Interviewer: The target is a subtilisin inhibitor domain-containing protein from Streptomyces, possibly just one domain of it, and the binder is a nanobody.

The target sequence is MRTATTAAAALMIGFALAAPAQATAEPPHAHPRSAQGLFLSASDAAASWVKGATLNCASAPPDGSHPHTKAACADLAAAGGRFDGLLGERRMCHKKYDPVTVSASGTYLGNPVSWRKTYPNVCVLESKTGSVFRF

The starting nanobody is QVKLQESGGGLVQPGGSLRLSCASSVPTSTLFFMGWYRQAPGKQRELVAGILFDGYTIYADSVKGRFTISRDDAKNTVFLQMNSLTTEDTAVYYCNANIFVRNRLLKYWGQGTQVTVSS

Co-folded model of the target and the binder:
């Protein structure tokens, strides 16, 4: 009587990931200038207007469609690139509630940025953010 | 050149609904902003609803809770669902698209579609 011994093949799996050209997770469409600089938006919460600007603080001189590139980049540098740390010039603002929502997305000096905030009016926005959203 | 084609306007009674469509000749996923403006006789054109490149939506206060904007990038189309319509919503509705080309923001407009709300 002879018992047949089945040799179990050891599966040593080093998977080399050769992903096919059509990955199942298609990358989201890249926004214009998101890899090169900042994409800024401003809108009235009552939806009377929408504005946008591009800003590249990595170039010398600063570049983009922003009408005040030098001042906006200086304000960001003073804040260490943190939008929540922006400081404008203090001013007396009326308490009229006319909210404005602003956003920034893309890249600031090699760092990713994704930020959005609503201010009670444009006066408060400018007092808190300086030139960055003045476009 | 971006071309915008509106459809879905018409005559409706108060309390009724309409759905506007705007087909874009370019991928809607590449647009900075796409939205709807309206202009009633004797009034300035006003933004009604919009959708930004990151999916953030904007509504005029007068339409919040009644109108819904959506974008279908597979169809390159933006929709405006208009519910609970009133006579104050009577206007020509214009589709708008904004796109950055290099460092310039270019704006495109459709021809407009009439929405009339009357009893």
């Amino acid at each position: 009587m002879r018992t047949a011994t089945t040799a179990a093949a050891a599966l040593m799996i080093g998977f080399a990931l050769a992903a096919p050209a059509q990955a199942t997770a298609e990358p989201p469409h890249a926004h214009p200038r998101s890899a090169q600089g900042l994409f800024l938006s401003a809108s009235d919460a009552a939806a009377s207007w929408v504005k946008g600007a591009t800003l590249n603080c990595a170039s010398a001189p600063p570049d983009g469609s922003h009408p005040h590139t030098k001042a906006a980049c200086a304000d960001l540098a003073a804040a260490g690139g943190r939008f929540d740390g922006l400081l404008g010039e203090r001013r007396m603002c009326h308490k009229k509630y006319d909210p404005v929502t602003v956003s920034a997305s893309g890249t600031y000096l090699g760092n990713p940025v994704s930020w959005r905030k609503t201010y009670p009016n444009v006066c408060v926005l400018e007092s808190k953010t300086g030139s960055v959203f003045r476009f | 050149q971006v071309k915008l084609q509106e459809s879905g306007g018409g005559l409706v009674q108060p309390g009724g609904s309409l759905r506007l469509s705007c087909a874009s000749s370019v991928p809607t996923s590449t647009l900075f902003f796409m939205g709807w403006y309206r202009q009633a006789p004797g009034k300035q054109r006003e933004l009604v609803a919009g959708i930004l490149f990151d999916g953030y939506t904007i509504y005029a206060d007068s339409v919040k809770g009644r109108f819904t904007i959506s974008r279908d990038d597979a169809k390159n189309t933006v929709f405006l669902q208009m519910n609970s319509l009133t006579t104050e919503d009577t206007a020509v509705y214009y589709c708008n698209a904004n796109i950055f080309v290099r460092n310039r923001l270019l704006k495109y407009w459709g021809q407009g579609t009439q929405v009339t709300v009357s009893s």

Where do they meet?

Designer: On a set of target strands and their neighboring loops. All structures and binding outcomes here are computer predictions, not measurements. Numbering runs sequentially along each chain, not by an antibody scheme.

In the binder's first recognition loop, CDR1, F32 rests on target G52 and F33 on target V50. In CDR2, F53 meets target F39, D54 forms a salt bridge with target R116, and Y56 lies against that same arginine. Binder I58 and framework L47 cover target A47. In CDR3, F100 spans target F39, G52, A53 and T54, while N103 hydrogen-bonds to target T54 and touches target G64.

Interviewer: What does Y to V at position 56 of the binder do?

Designer: The calculation disfavors it, so the starting design stays. Tyrosine offers target R116 a broad aromatic face, which a short, branched valine probably cannot replace. The variant has no reliable pose, so its own contacts are unknown.

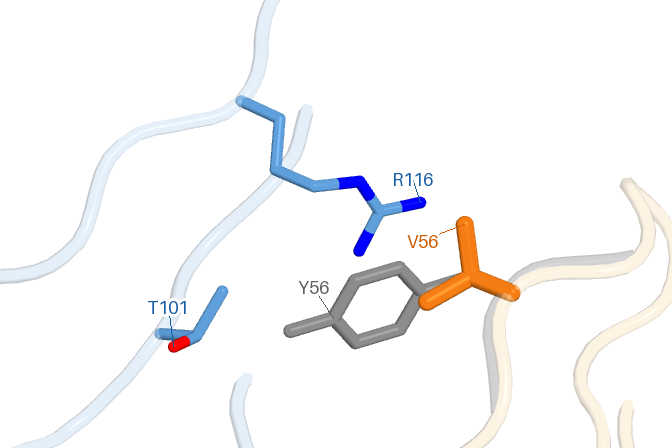
Y to V at position 56 is laid onto the earlier pose near target T101 and R116, with the old side chain gray, the new one orange and target residues blue. Only one of the repeated predictions is pictured each time, with dashes for its possible hydrogen bonds; the text follows the consensus of the predictions, so the two can differ.

Interviewer: How about F to N at position 33, I to L at 58, Y to A at 59 and L to V at 105?

Designer: This variant is disfavored and set aside. Binder F33 and I58 cover target V50 and A47, while binder Y59 and L105 only graze the surface. Polar asparagine may be a poor partner for valine, but no dependable structure shows which substitution matters.

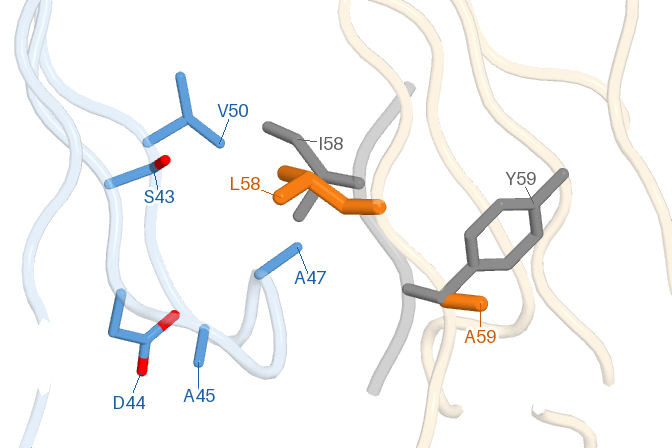
I to L at position 58 and Y to A at 59 appear near target A45, A47 and V50.

Interviewer: And F to W at position 32?

Designer: It is favored and becomes the best design so far. Phenylalanine contacts target G52, and tryptophan also reaches target S41 and K51. Glycine leaves the strand's backbone exposed, which plausibly suits a wide, flat ring. Elsewhere, binder I58 gains contact with target V50, and framework K64 hydrogen-bonds to the backbone of target A45.

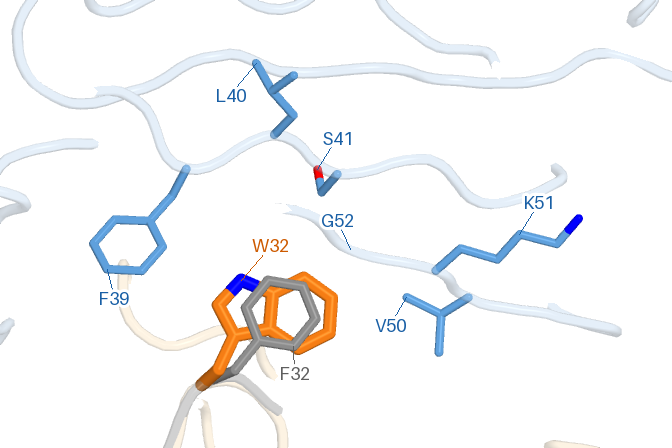
F to W at position 32 is shown by target S41, K51 and G52, with the old binder laid onto the new pose.

Interviewer: What comes of L to M at position 52 with Y to F at 59?

Designer: The calculation strongly disfavors the pair. Binder L52 only brushes target S41 and R116, as binder Y59 does the target loop from A45 to A47. The variant cannot be placed reliably, and such light contacts do not explain so large a drop.

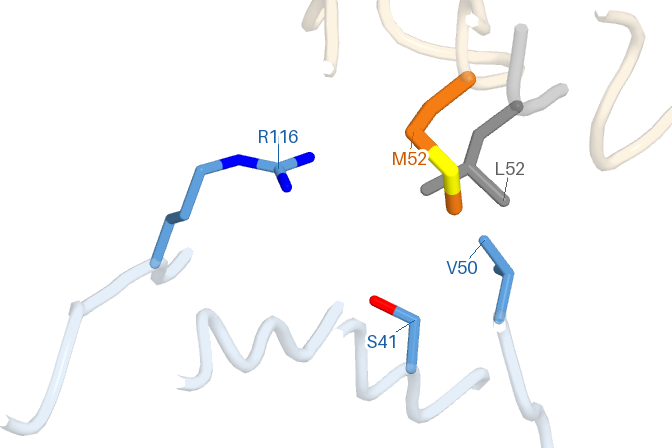
L to M at position 52 is drawn with target S41, V50 and R116.

Interviewer: What about S to I at position 29, F to L at 53, Y to K at 59 and N to L at 103?

Designer: That set is disfavored. In the best design so far, F53 lies against target H31 and F39, and N103 hydrogen-bonds to target T54 and D63. A leucine side chain cannot make those bonds, which may contribute, though the new contacts are uncertain.

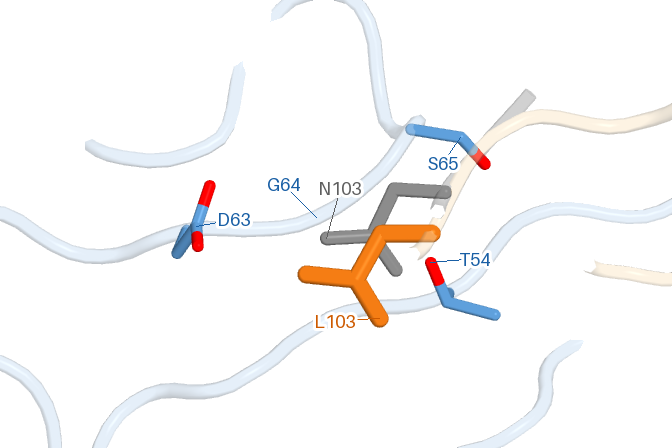
N to L at position 103 appears beside target T54, D63 and G64.

Interviewer: And L to F at position 31, W to F at 32, F to N at 53 and K to Y at 107?

Designer: Together they are strongly disfavored. The variant, whose pose is unresolved, undoes the favored tryptophan and removes the ring beside target H31 and F39. Binder positions 31 and 107 have no lasting target contact beforehand, so new rings there may offer little compensation.

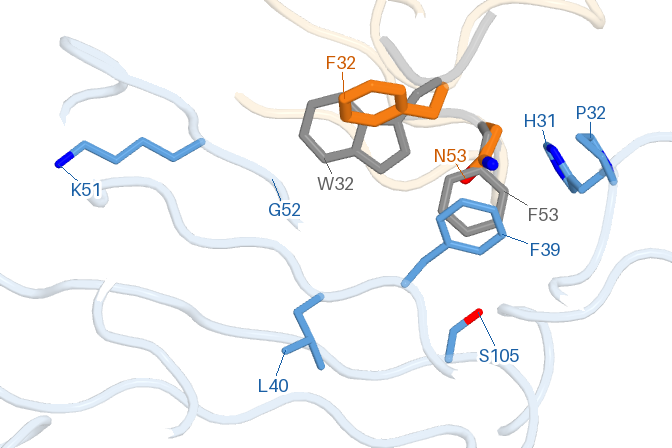
W to F at position 32 and F to N at 53 are laid onto the earlier pose near target H31, F39 and G52.

Interviewer: How do S to G at position 29, W to T at 32, F to D at 33 and F to L at 100 fare?

Designer: The calculation disfavors them heavily. The binder loses the aromatic rings covering target F39 and the strand from V50 to T54. Aspartate could also put a charge against nonpolar target V50, although there is no trustworthy pose to confirm that.

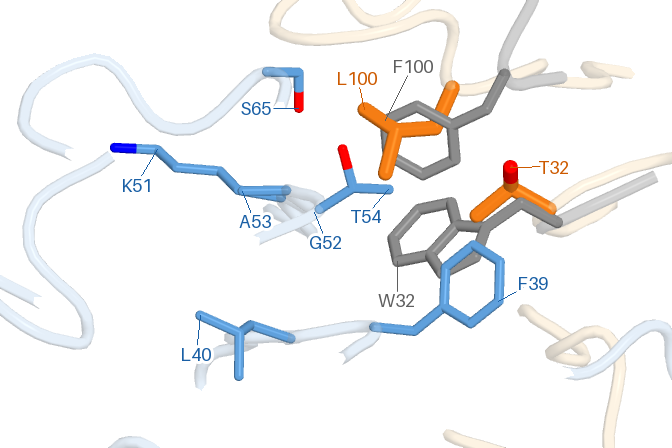
F to L at position 100 and W to T at 32 are laid onto the earlier pose near target F39, G52 and T54.

Interviewer: What about D to T at position 54, G to S at 55, Y to F at 56 and I to V at 58?

Designer: This CDR2 variant is disfavored. Threonine lacks the charge for the salt bridge to target R116, and valine offers less bulk toward target A47 and V50. Either loss could matter, but the new arrangement is unclear.

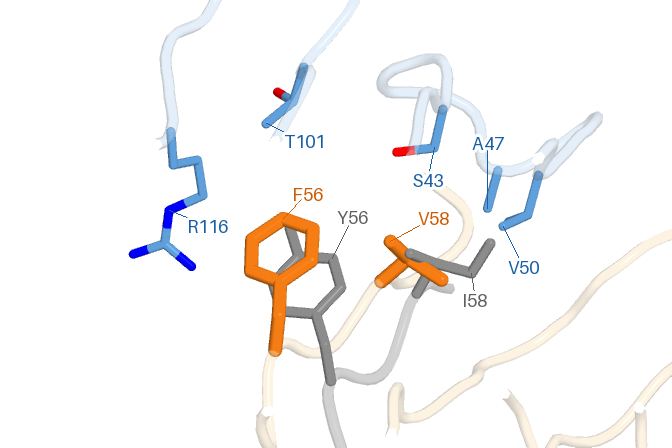
Y to F at position 56 and I to V at 58 appear with target A47, V50 and R116.

Interviewer: And T to I at position 30, L to F at 52, R to Y at 102 and L to I at 105?

Designer: The calculation favors this variant, and all four substitutions carry forward with W32. Binder F52 now rests on target V50. Where L105 skims target G52, I105 settles against target F39, G52 and A53. Binder Y102 lightly meets target D63, and position 30 still has no stable contact.

Binder F53 also gains target S105, Y56 gains target T101, and N103 makes a backbone hydrogen bond to target T54. In exchange, W32 loses target K51, and F100 loses target G52 and A53. Fuller nonpolar coverage may explain the gain, but no single substitution can be credited.

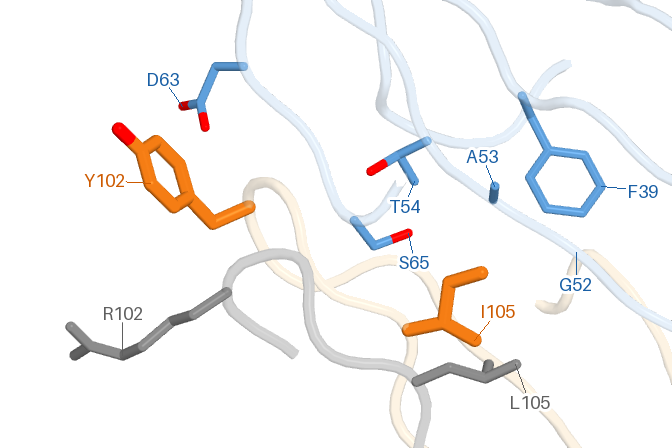
L to I at position 105 and R to Y at 102 are shown with target F39, G52, A53 and D63.

Interviewer: What happens with F to W at position 33 and F to L at 100?

Designer: They are strongly disfavored against the new best design so far. There, F33 meets target V50, and F100 meets target P32, F39 and T54. Tryptophan might crowd the first site, or leucine fit the second poorly, but the pose is too uncertain to tell.

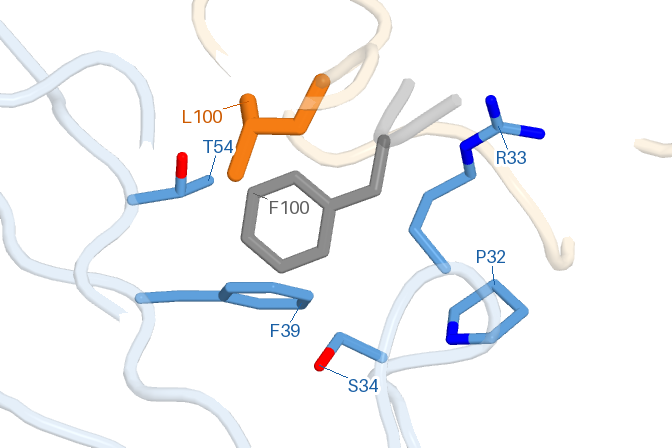
F to L at position 100 is drawn near target P32, F39 and T54.

Interviewer: And F to G at position 33, D to Y at 54, Y to L at 59 and Y to R at 102?

Designer: This variant is disfavored by a wide margin. Glycine removes the side chain covering target V50, and tyrosine removes the negative charge paired with target R116. With no reliable pose, I can only infer that these outweigh changes to the light contacts at binder positions 59 and 102.

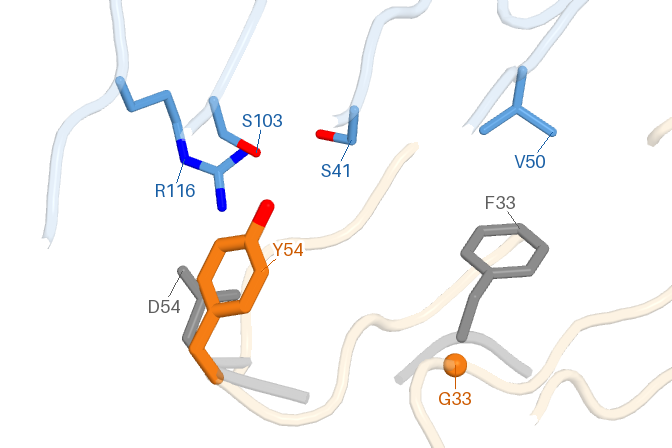
D to Y at position 54 and F to G at 33 are laid onto the earlier pose near target V50 and R116.

Interviewer: What does W to P at position 32 do?

Designer: It is disfavored, so tryptophan stays. Binder W32 now contacts target F39 and G52, whereas proline keeps only F39. Binder N103 also loses its hydrogen bonds to target T54 and D63, suggesting that a change in CDR1 can affect how CDR3 sits.

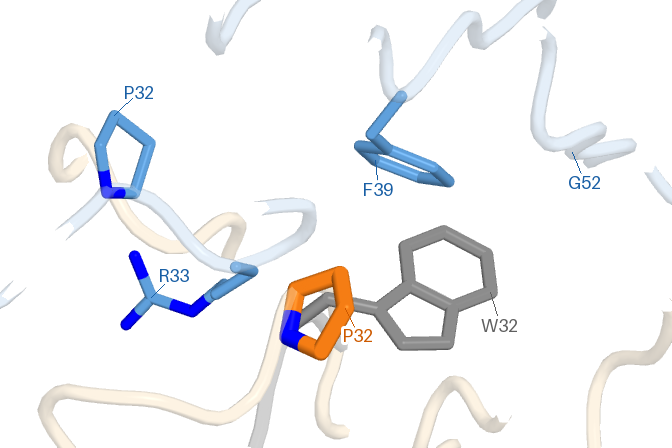
W to P at position 32 appears beside target F39 and G52.

Interviewer: How about Y to R at position 56 with N to E at 103?

Designer: The calculation strongly disfavors that combination. Binder Y56 lies against target T101 and R116, while binder N103 hydrogen-bonds to target D63. Each substitution could bring like charges together, arginine by arginine and glutamate by aspartate. Repulsion is plausible, though the variant's geometry is unresolved.

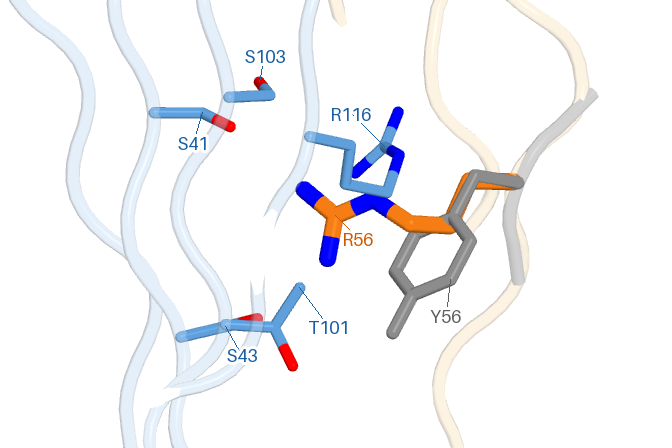
Y to R at position 56 is laid onto the earlier pose near target T101 and R116.

Interviewer: And I to S at position 30, W to F at 32, R to T at 104 and I to L at 105?

Designer: These are heavily disfavored. Binder W32 and I105 both cover target F39 and G52, so shrinking one and reshaping the other may loosen a shared patch. Binder I30 and R104 have no persistent contacts to lose, and the variant cannot be positioned with confidence.

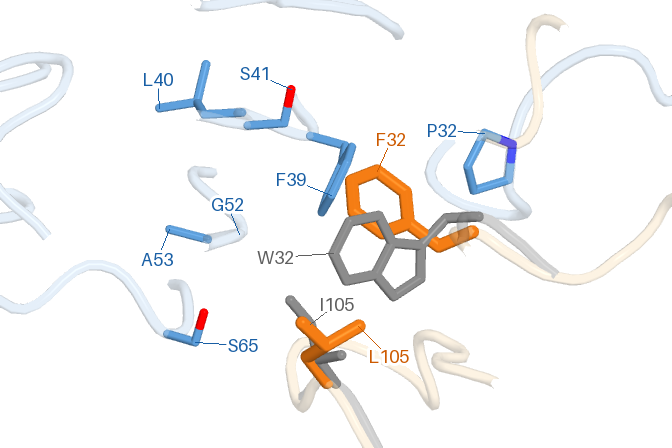
W to F at position 32 and I to L at 105 are laid onto the earlier pose near target F39, G52 and A53.

Interviewer: What of F to I at position 53, Y to I at 56, F to H at 100 and N to F at 103?

Designer: The calculation disfavors them sharply and gives no dependable pose. CDR2 loses the rings facing target H31, P32 and R116. In CDR3, a more polar ring replaces the one by target F39, and the side chain bonding to target D63 is gone. Any of these might contribute.

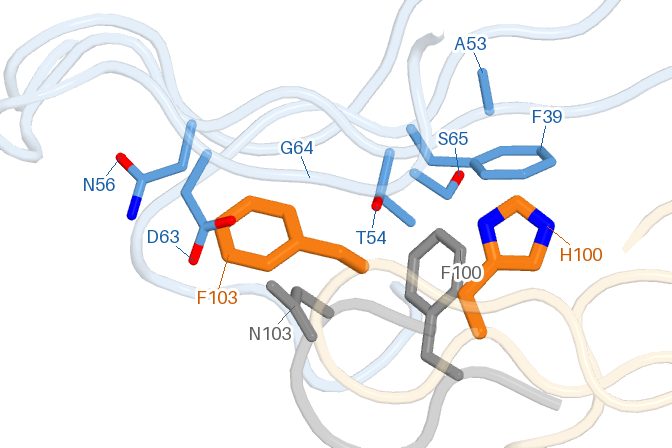
F to H at position 100 and N to F at 103 are laid onto the earlier pose near target F39, T54 and D63.

Interviewer: And S to V at position 29, F to Y at 33, F to V at 52 and F to W at 100?

Designer: That variant is strongly disfavored. Binder F33 and F52 share target V50, and adding a hydroxyl to one while shortening the other may spoil that nonpolar fit. Tryptophan could also be too bulky beside target P32, F39 and T54, but its placement is unknown.

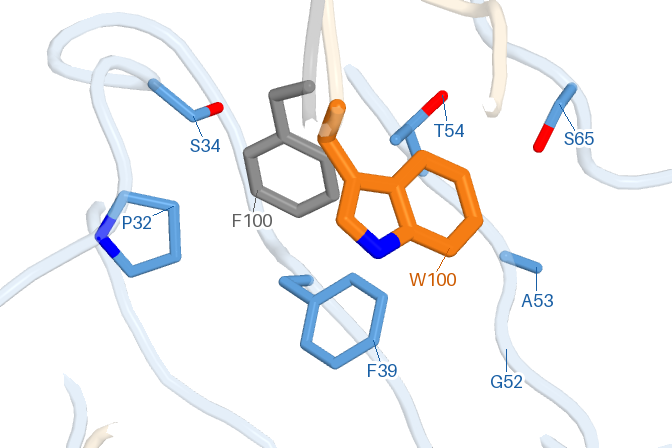
F to W at position 100 is laid onto the earlier pose near target P32, F39 and T54.

Interviewer: What about S to V at position 29 with R to N at 104?

Designer: This pair is favored and joins the best design so far. Binder position 29 has no stable target contact before or after, while N104 grazes target T54 and S65 where arginine makes no lasting contact. Binder Y102 gains a hydrogen bond to target D63, and N103 loses its backbone bond to target T54. These small changes do not clearly explain the gain.

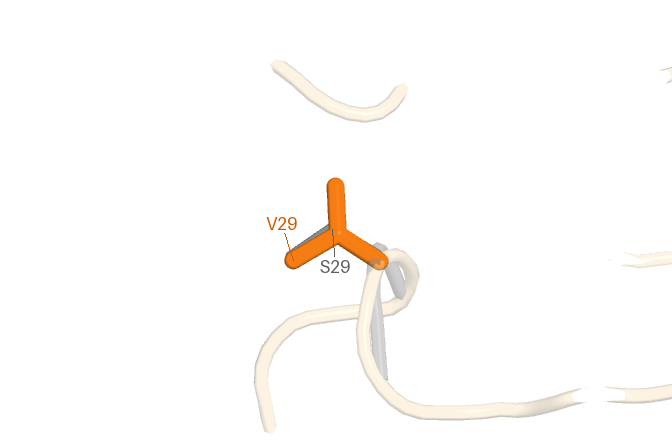
S to V at position 29 is shown with the old binder laid onto the new pose and no target residue close enough to draw.

Interviewer: And I to L at position 99, F to V at 100, N to P at 103 and N to D at 104?

Designer: The calculation favors them, and all four are kept. The pose shifts: where F100 spans target F39, G52, A53 and T54, V100 sits against target P32 and F39. Binder P103 keeps the contact with target G64 and restores a backbone hydrogen bond to target T54. Binder Y102 gains contact with target T54 and a bond to the backbone of target D63.

Neither L99 nor D104 of the binder holds a steady target contact. Proline may stiffen CDR3 in a useful shape, but its effect is not isolated.

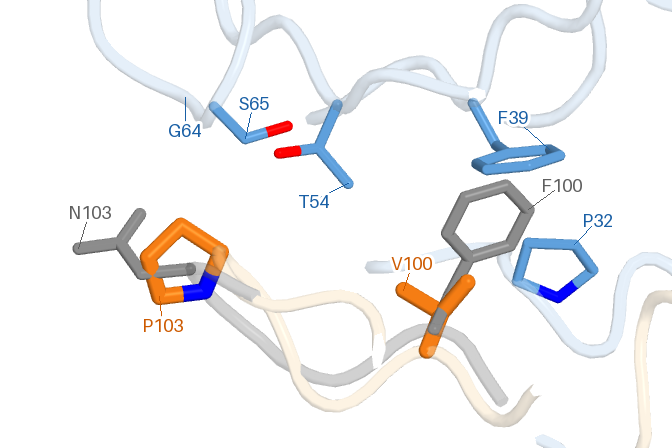
F to V at position 100 and N to P at 103 appear near target P32, F39, T54 and G64, with the old binder laid onto the new pose.

Interviewer: Which design is best overall?

Designer: That last variant, which the calculation strongly favors over the start and models with a confident interface.

Its sequence is QVKLQESGGGLVQPGGSLRLSCASSVPTVILWFMGWYRQAPGKQRELVAGIFFDGYTIYADSVKGRFTISRDDAKNTVFLQMNSLTTEDTAVYYCNANLVVYPDILKYWGQGTQVTVSS

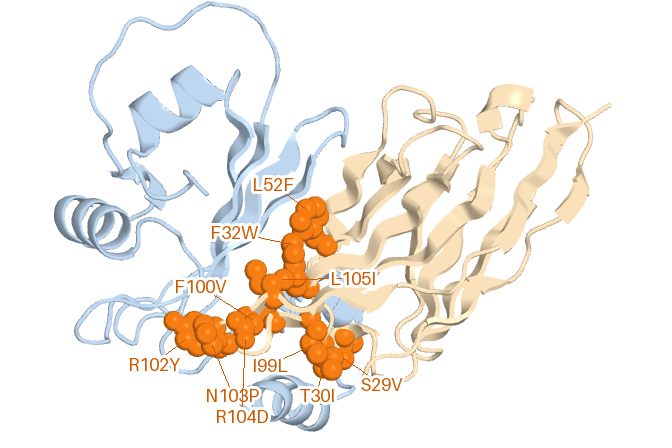
The whole final complex shows the target in pale blue and the binder in pale orange, with side chains that differ from the start as orange spheres.

Interviewer: So what does this target want from a binder?

Designer: The predictions favor nonpolar coverage of its strands. Binder W32 and I105 cover target F39 and G52, F33 and F52 cover target V50, and L47 and I58 cover target A47. Tryptophan at 32 has the clearest support, being favored over both phenylalanine and proline in single substitutions.

Around target R116, they favor an acidic side chain at binder position 54 and tyrosine at 56, while aromatic binder F53 meets the target loop around H31 and P32. In CDR3, they favor compact V100 by target F39, with Y102 and P103 supplying hydrogen bonds around target T54 and D63. Most of these preferences come from grouped substitutions and may depend on their neighbors.

The predictions weigh against variants that strip the rings from binder positions 32, 33, 53 or 56, remove the salt bridge, or put like charges beside target R116 and D63. Extra bulk is no general remedy, since variants with larger rings at binder positions 33 and 100 are disfavored too.